Side-chain changes in a minibinder against a bacterial response regulator

The target is a bacterial response regulator receiver domain-containing protein.

Target sequence: MSKTSFIAIVDDDEMIGEATTELVEAFGLDARTFASAEAFLGSGCVPQTSCLIADMQMPGLSGLQLHCTLIKSGHRIPVIFITAFPDERVRKRALKAGATCYLNKPFDPMALLDCIRSAIGPWEGGPDV

Starting binder sequence: EEDEGLSVEEKKRRRRRRFREMQAEGRRELRELARNRKASGEDVFRARLAFHWRLQKFLSEPLQ

Structure prediction before any mutation:
């Protein structure tokens, strides 16, 4: 968990991915952004991923489909979903499938921090406040 | 084919430019706050969160 790992951010909007990466780094964590679920899956980075922050709606594989693909491949990566189109039934399904959190865009940065703490536990260099 | 102010691609370029401007402004403001002897670590952290919150809100606006 603590060795050469990072937070993966999967979002097809490059600016959202960039802003989210900067926020995660401000929390004291390493992060990497991928423009699609397919790019993440094909990257070779899955074994080094400590937590996945994924957009729910993307061209190609959706966030849910990405999560399902990882489970079928035997990976137990905590997943935090974000969505511009919140839906209570989808939220319940995602959480029942094991997602750590389901957040609405625009998301509160403190809510994201709390979700990451829930997913991976404490880390060195995290916010002192 | 790209029409100023009317095409989806021009609107996307304007959104990207505005995003970059907001980033530069926010980063500058955070640097100034971090150098302020009256600002606590909590003040700087909260300002960082507010900066990212503004970016997230901007990016969530409909493309205009």

All structures and outcomes here come from computational prediction, not from laboratory measurement.

Variant 1. S60→Y replaces a small serine in the binder's second helix that rests against target P106. The change is predicted to be detrimental, so the starting design remains the current lead. Tyrosine reaches target I16 and K105 as well as P106, but binder F19 loses target A19 and binder K57 loses P106. The bulky ring may make room for itself by displacing other contacts.

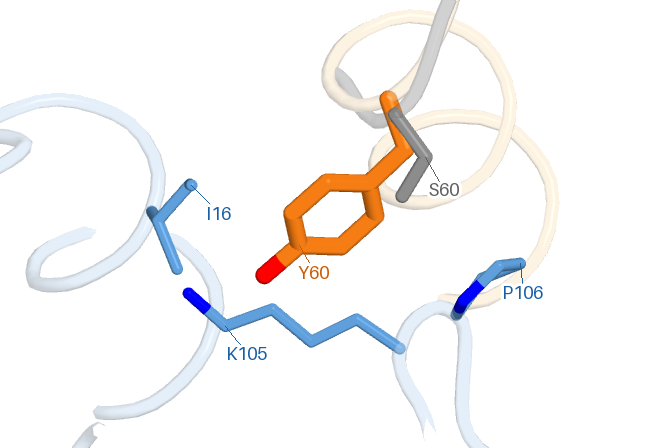
S60→Y, with the old side chain in gray, the new one in orange, and target I16, K105 and P106 in blue. Throughout, dashed lines are the polar contacts of just the one model drawn; only those that persist from model to model count as bonds in the text.

Variant 2. L49→V shortens a second-helix leucine lying against target P109 and M110. This binder should bind about as avidly as the current lead, and the change is not kept. Valine retains both partners, suggesting that a smaller hydrophobic group suffices here.

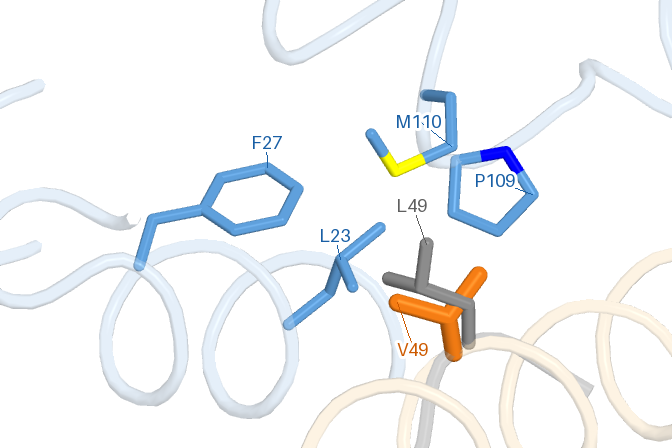
L49→V with target L23, F27, P109 and M110.

Variant 3. F45→H puts a more polar ring in place of a second-helix phenylalanine touching target F27 and P127. Predicted binding persists essentially unchanged, and F45 stays. Histidine keeps P127 but loses F27, a contact that appears dispensable.

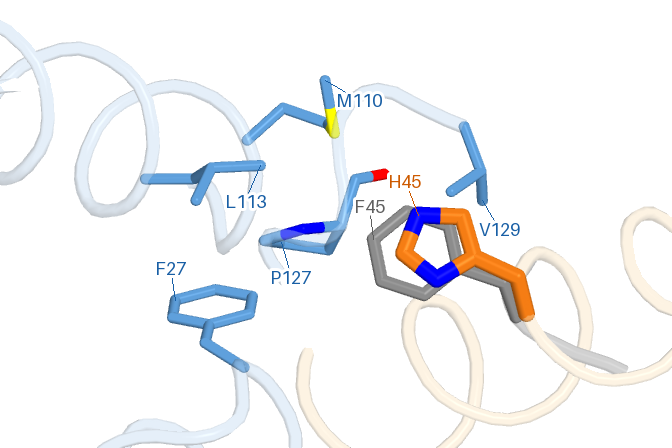
F45→H among target F27, M110, L113, P127 and V129.

Variant 4. F19→Y/F45→L alters both helices: F19, in the first, meets target M15 and A19, while F45 meets target F27 and P127. Predicted affinity slips, and both changes are dropped. Y19 keeps M15 but trades A19 for a hydrogen bond to target E18, and L45 keeps only P127. The polar bond may be a poor substitute for nonpolar packing, though neither change is tested alone.

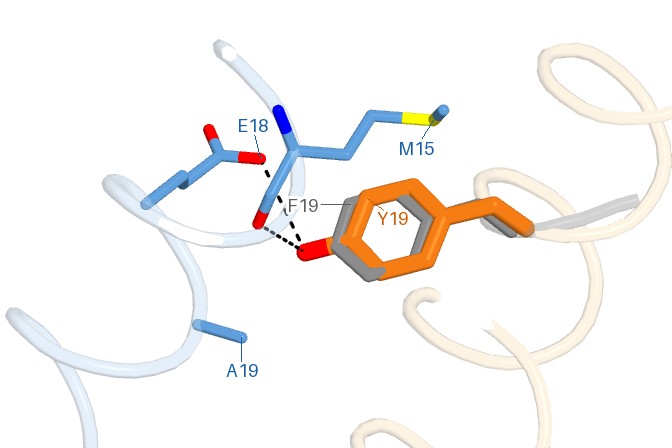
F19→Y beside target M15, E18 and A19.

Variant 5. W53→H/Q56→V shrinks two second-helix residues, with W53 covering target F107, D108 and P109, and Q56 touching target P106 and F107. The computed effect is inconsequential, and the pair is set aside. H53 holds only P109, while V56 keeps both of glutamine's partners. Either tryptophan's broad coverage adds little, or the nonpolar valine offsets its loss.

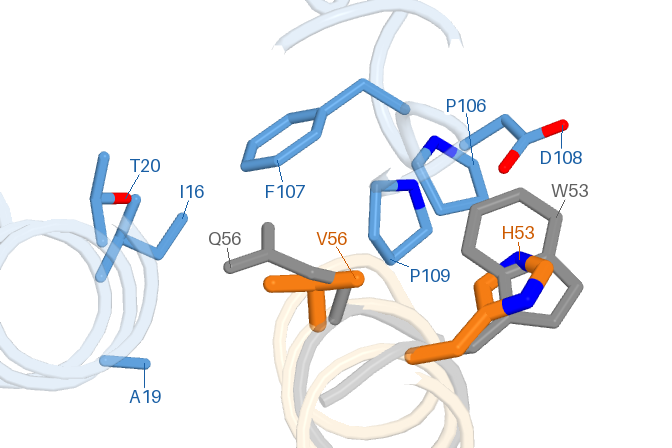
W53→H/Q56→V with target residues including P106, F107, D108 and P109.

Variant 6. R15→K swaps a first-helix arginine that forms a salt bridge with target D13 and leans on target M15. This binder is expected to bind more avidly than the current lead, and takes its place. Lysine keeps the positive charge and the M15 contact but loses the bridge. Elsewhere, binder R16 gains target E14 and binder R48 gains target A26. The latter contact also appears in variants that make no difference, so the contacts offer no clear explanation.

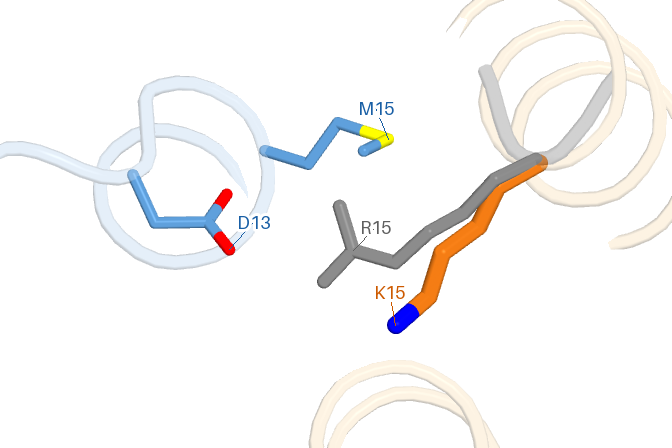
R15→K beside target D13 and M15.

Variant 7. H52→F/Q56→F places two phenylalanines one turn apart on the second helix. In the current lead, H52 touches target E22 and L23, and Q56 touches only target F107. Predicted binding improves, and both changes are carried forward with K15. F52 adds target P109, while F56 spans target A19, T20, L23, F107 and P109. The rings probably fill this largely hydrophobic surface better than polar side chains do, although their separate contributions are unknown.

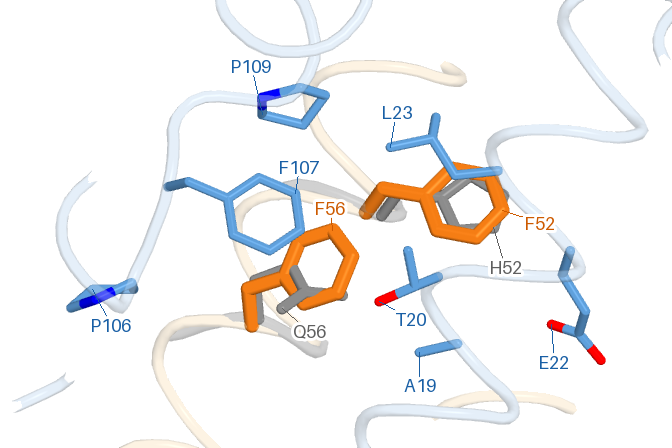
H52→F/Q56→F among target A19, T20, E22, L23, P106, F107 and P109.

Variant 8. S60→Y is now made in the new lead, where serine still touches target P106. Modelled affinity falls sharply, and serine stays. Tyrosine adds target I16, but the binder's first helix loses three contacts: K15 with target M15, F19 with target A19, and the Q23 hydrogen bond to target E22. Extra bulk at position 60 seems to shift how the binder sits.

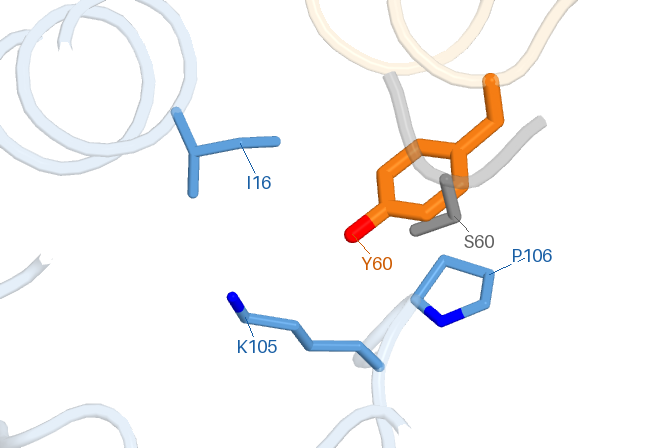
S60→Y with target I16, K105 and P106.

Variant 9. K12→R/S60→Y combines the same replacement beside target P106 with a change at a first-helix lysine that has no stable target partner. The prediction is strongly detrimental, and neither change is kept. R12 also finds no lasting partner. Y60 meets target I16, K105 and P106, while binder K15 and F19 again lose target M15 and A19, respectively. Given its effect alone, tyrosine is the likely cause.

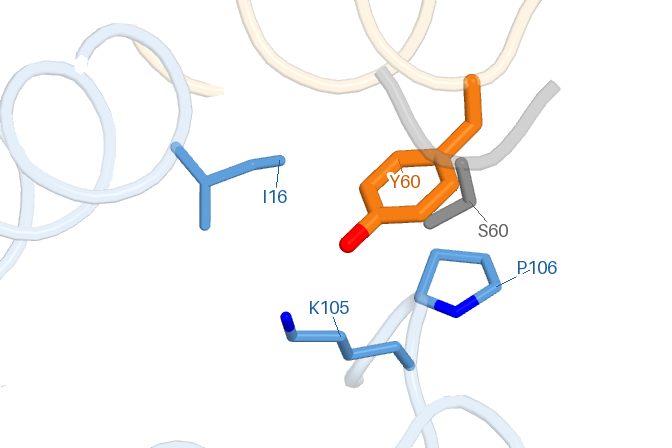
S60→Y, one change of the pair, near target I16, K105 and P106.

Variant 10. L55→I moves the branch point of a second-helix side chain that only grazes target A19. The variant should bind about as avidly as the current lead, which is retained. Isoleucine likewise just brushes A19, so this position probably contributes little with either shape.

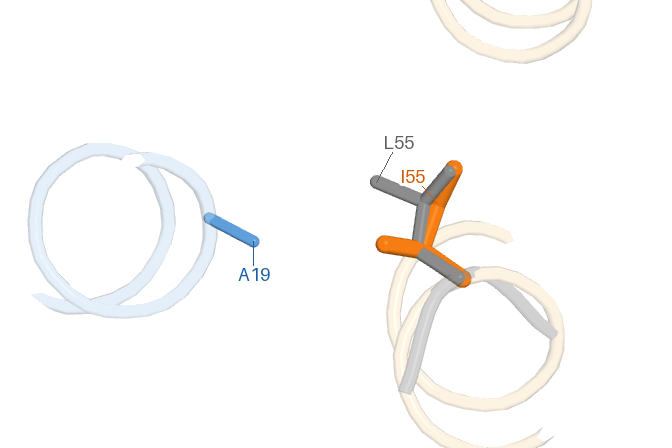
L55→I near target A19.

Variant 11. K12→R is made alone, at the lysine that lacks a lasting target contact. Computed binding stays about the same, and K12 remains. Arginine now forms a salt bridge with target D13, perhaps too exposed to water to add much. This result supports tyrosine as the source of the drop in variant 9.

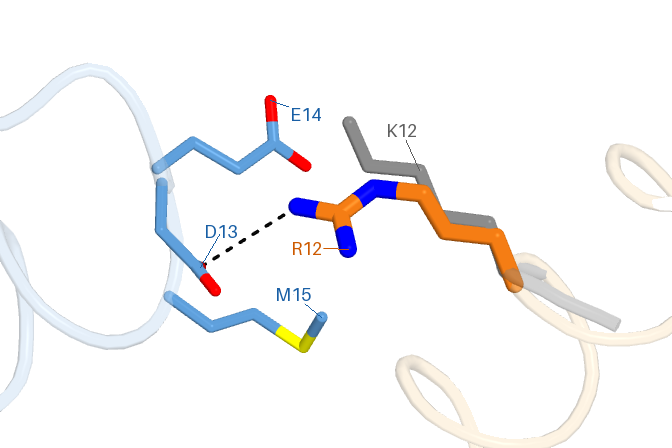
K12→R with target D13, E14 and M15.

Variant 12. F45→V/F52→Y trims one ring, now touching target M110, P127 and V129, and adds a hydroxyl to another, touching target E22, L23 and P109. Predicted affinity is roughly preserved, and the current lead stands. V45 contacts target F27 instead. Y52 keeps its partners, adds target A26 and hydrogen-bonds to the backbone of E22. Both positions look tolerant, though opposing effects could cancel.

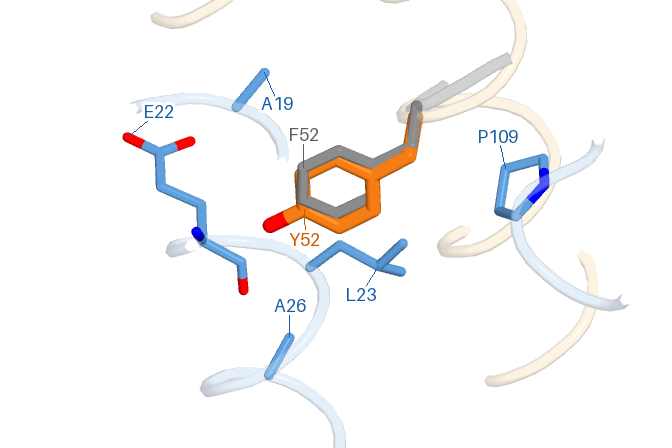
F52→Y among target A19, E22, L23, A26 and P109.

Variant 13. K57→E reverses the charge of a second-helix lysine resting on target P106. The computed effect is severely detrimental, so lysine stays. Glutamate has no stable partner, binder F19 loses target A19, and binder Q23 loses its bond to target E22. Lysine's long hydrocarbon stem may suit the proline ring, whereas a shorter, negative side chain may be unwelcome near a loop carrying target D108.

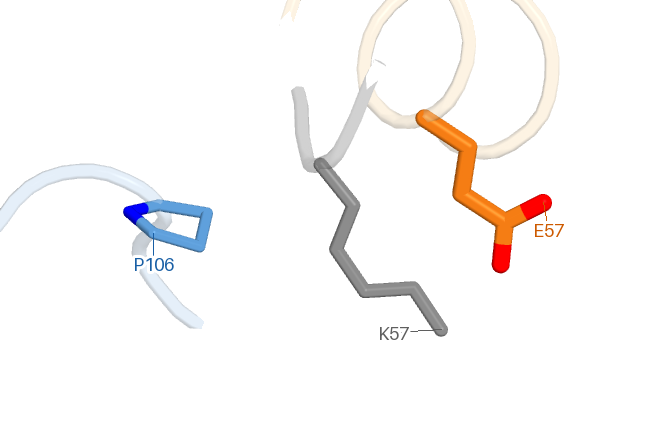
K57→E beside target P106.

Variant 14. R16→P replaces a first-helix arginine that forms a salt bridge with target E14 and touches target M15. This binder is expected to bind less avidly than the current lead and is discarded. Proline keeps M15 but cannot form the bridge. It also lacks the backbone amide hydrogen used in helical bonding, so both lost charge and helix strain may contribute.

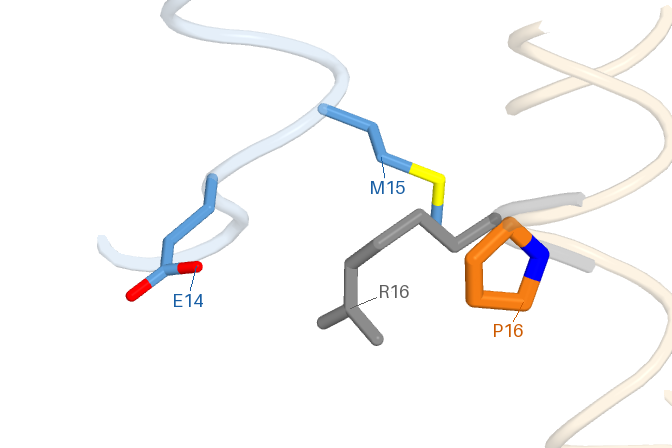
R16→P with target E14 and M15.

Variant 15. W53→Q removes the large ring lying across target P106, F107, D108 and P109. In the prediction, binding holds about level, and the change is not adopted. Glutamine touches only P109, while binder L49 and F56 lose that proline. As variant 5 suggests, tryptophan's wide footprint seems not to be essential.

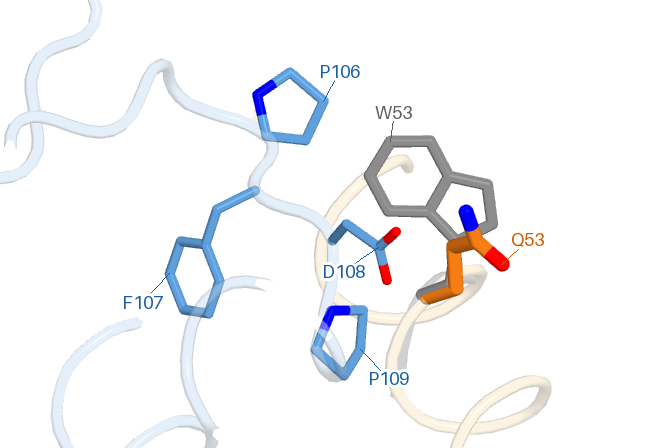
W53→Q beside target P106, F107, D108 and P109.

Variant 16. K15→M removes the charge from the binder lysine that lies against target M15. Predicted affinity drops steeply, and lysine is retained. The new methionine still touches target M15, but binder F19, Q23 and F45 lose target A19, E22 and M110, respectively. A positive charge may help position this helix near the acidic target D13 and E14, even without a direct salt bridge.

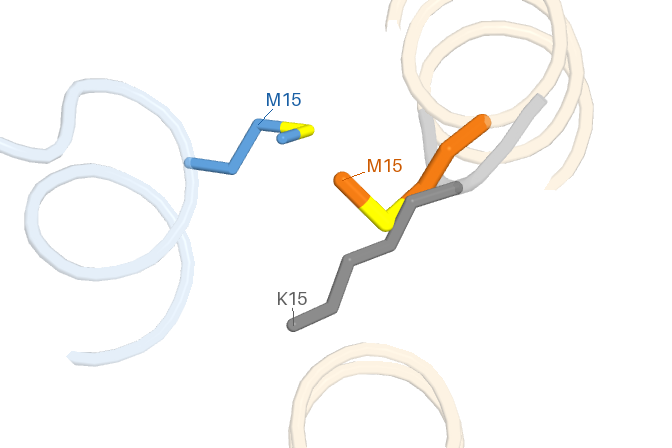
Binder K15→M next to target M15.

Variant 17. W53→M puts a flexible hydrophobic chain in place of the ring covering target P106 through P109. The change is predicted to be highly detrimental, and W53 stays. Methionine keeps only P109, just as the tolerated glutamine does, so local contacts do not explain the difference. Binder F19, Q23 and F45 lose the same partners as in variant 16, suggesting a wider shift.

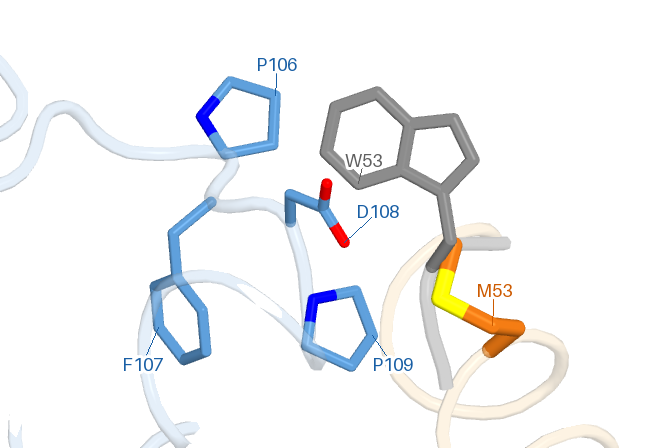
W53→M with target P106, F107, D108 and P109.

Variant 18. F56→L/K57→E changes the ring spanning target A19, T20, L23, F107 and P109, together with the lysine on target P106. This binder is expected to bind far less avidly than the current lead and is not kept. L56 reaches only F107, E57 has no lasting contact, and binder F19 loses target E18 and A19. Since K57→E alone causes a large drop, leucine's share is uncertain.

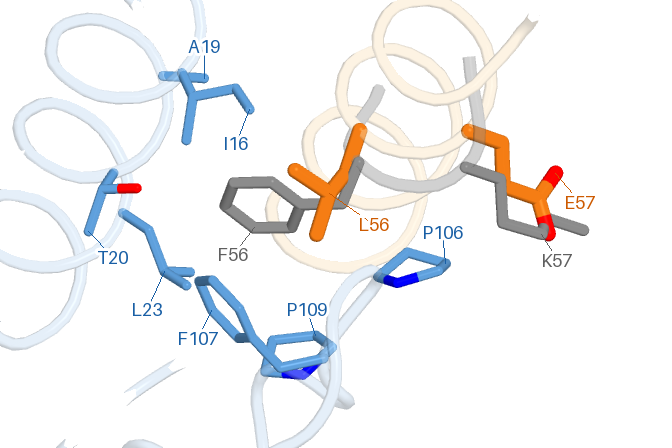
F56→L/K57→E among target I16, A19, T20, L23, P106, F107 and P109.

The best design overall is variant 7, carrying R15→K/H52→F/Q56→F. It is predicted to bind far better than the starting design, with a confidently modelled interface.

Final binder sequence: EEDEGLSVEEKKRRKRRRFREMQAEGRRELRELARNRKASGEDVFRARLAFFWRLFKFLSEPLQ

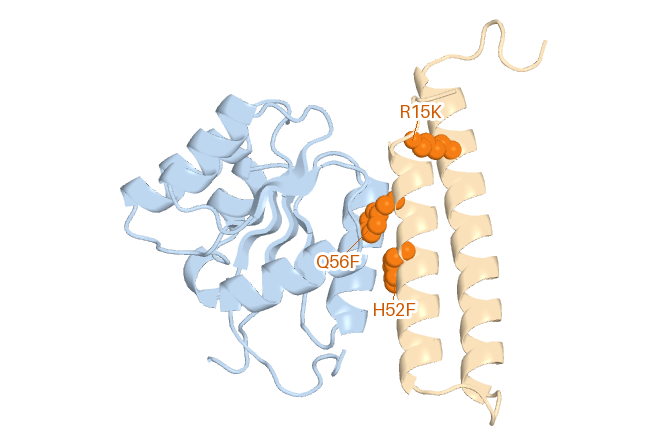
The whole final complex, with the target in pale blue, the binder in pale orange, and the changed side chains K15, F52 and F56 as orange spheres.

The predictions favor a binder that covers the hydrophobic surface around target A19, L23, F107 and P109 with aromatic rings at positions 52 and 56, flanked by nonpolar residues at 49 and 59. On the first helix, they favor lysine at 15 over arginine and especially methionine, and F19 seated against target M15 and A19. Every large predicted drop comes with loss of the contact between F19 and A19. Binder R16, R20 and R27 supply positive partners for target E14, E18 and E22, and binder Q23 adds hydrogen bonds.

Beside target P106, the predictions favor lysine at binder position 57 and a small serine at 60. Binder positions 12, 45 and 55 appear more forgiving, while 53 accepts tryptophan or glutamine. The changes to avoid are tyrosine at 60, glutamate at 57, proline at 16, methionine at 15 or 53, and the F19→Y/F45→L pair.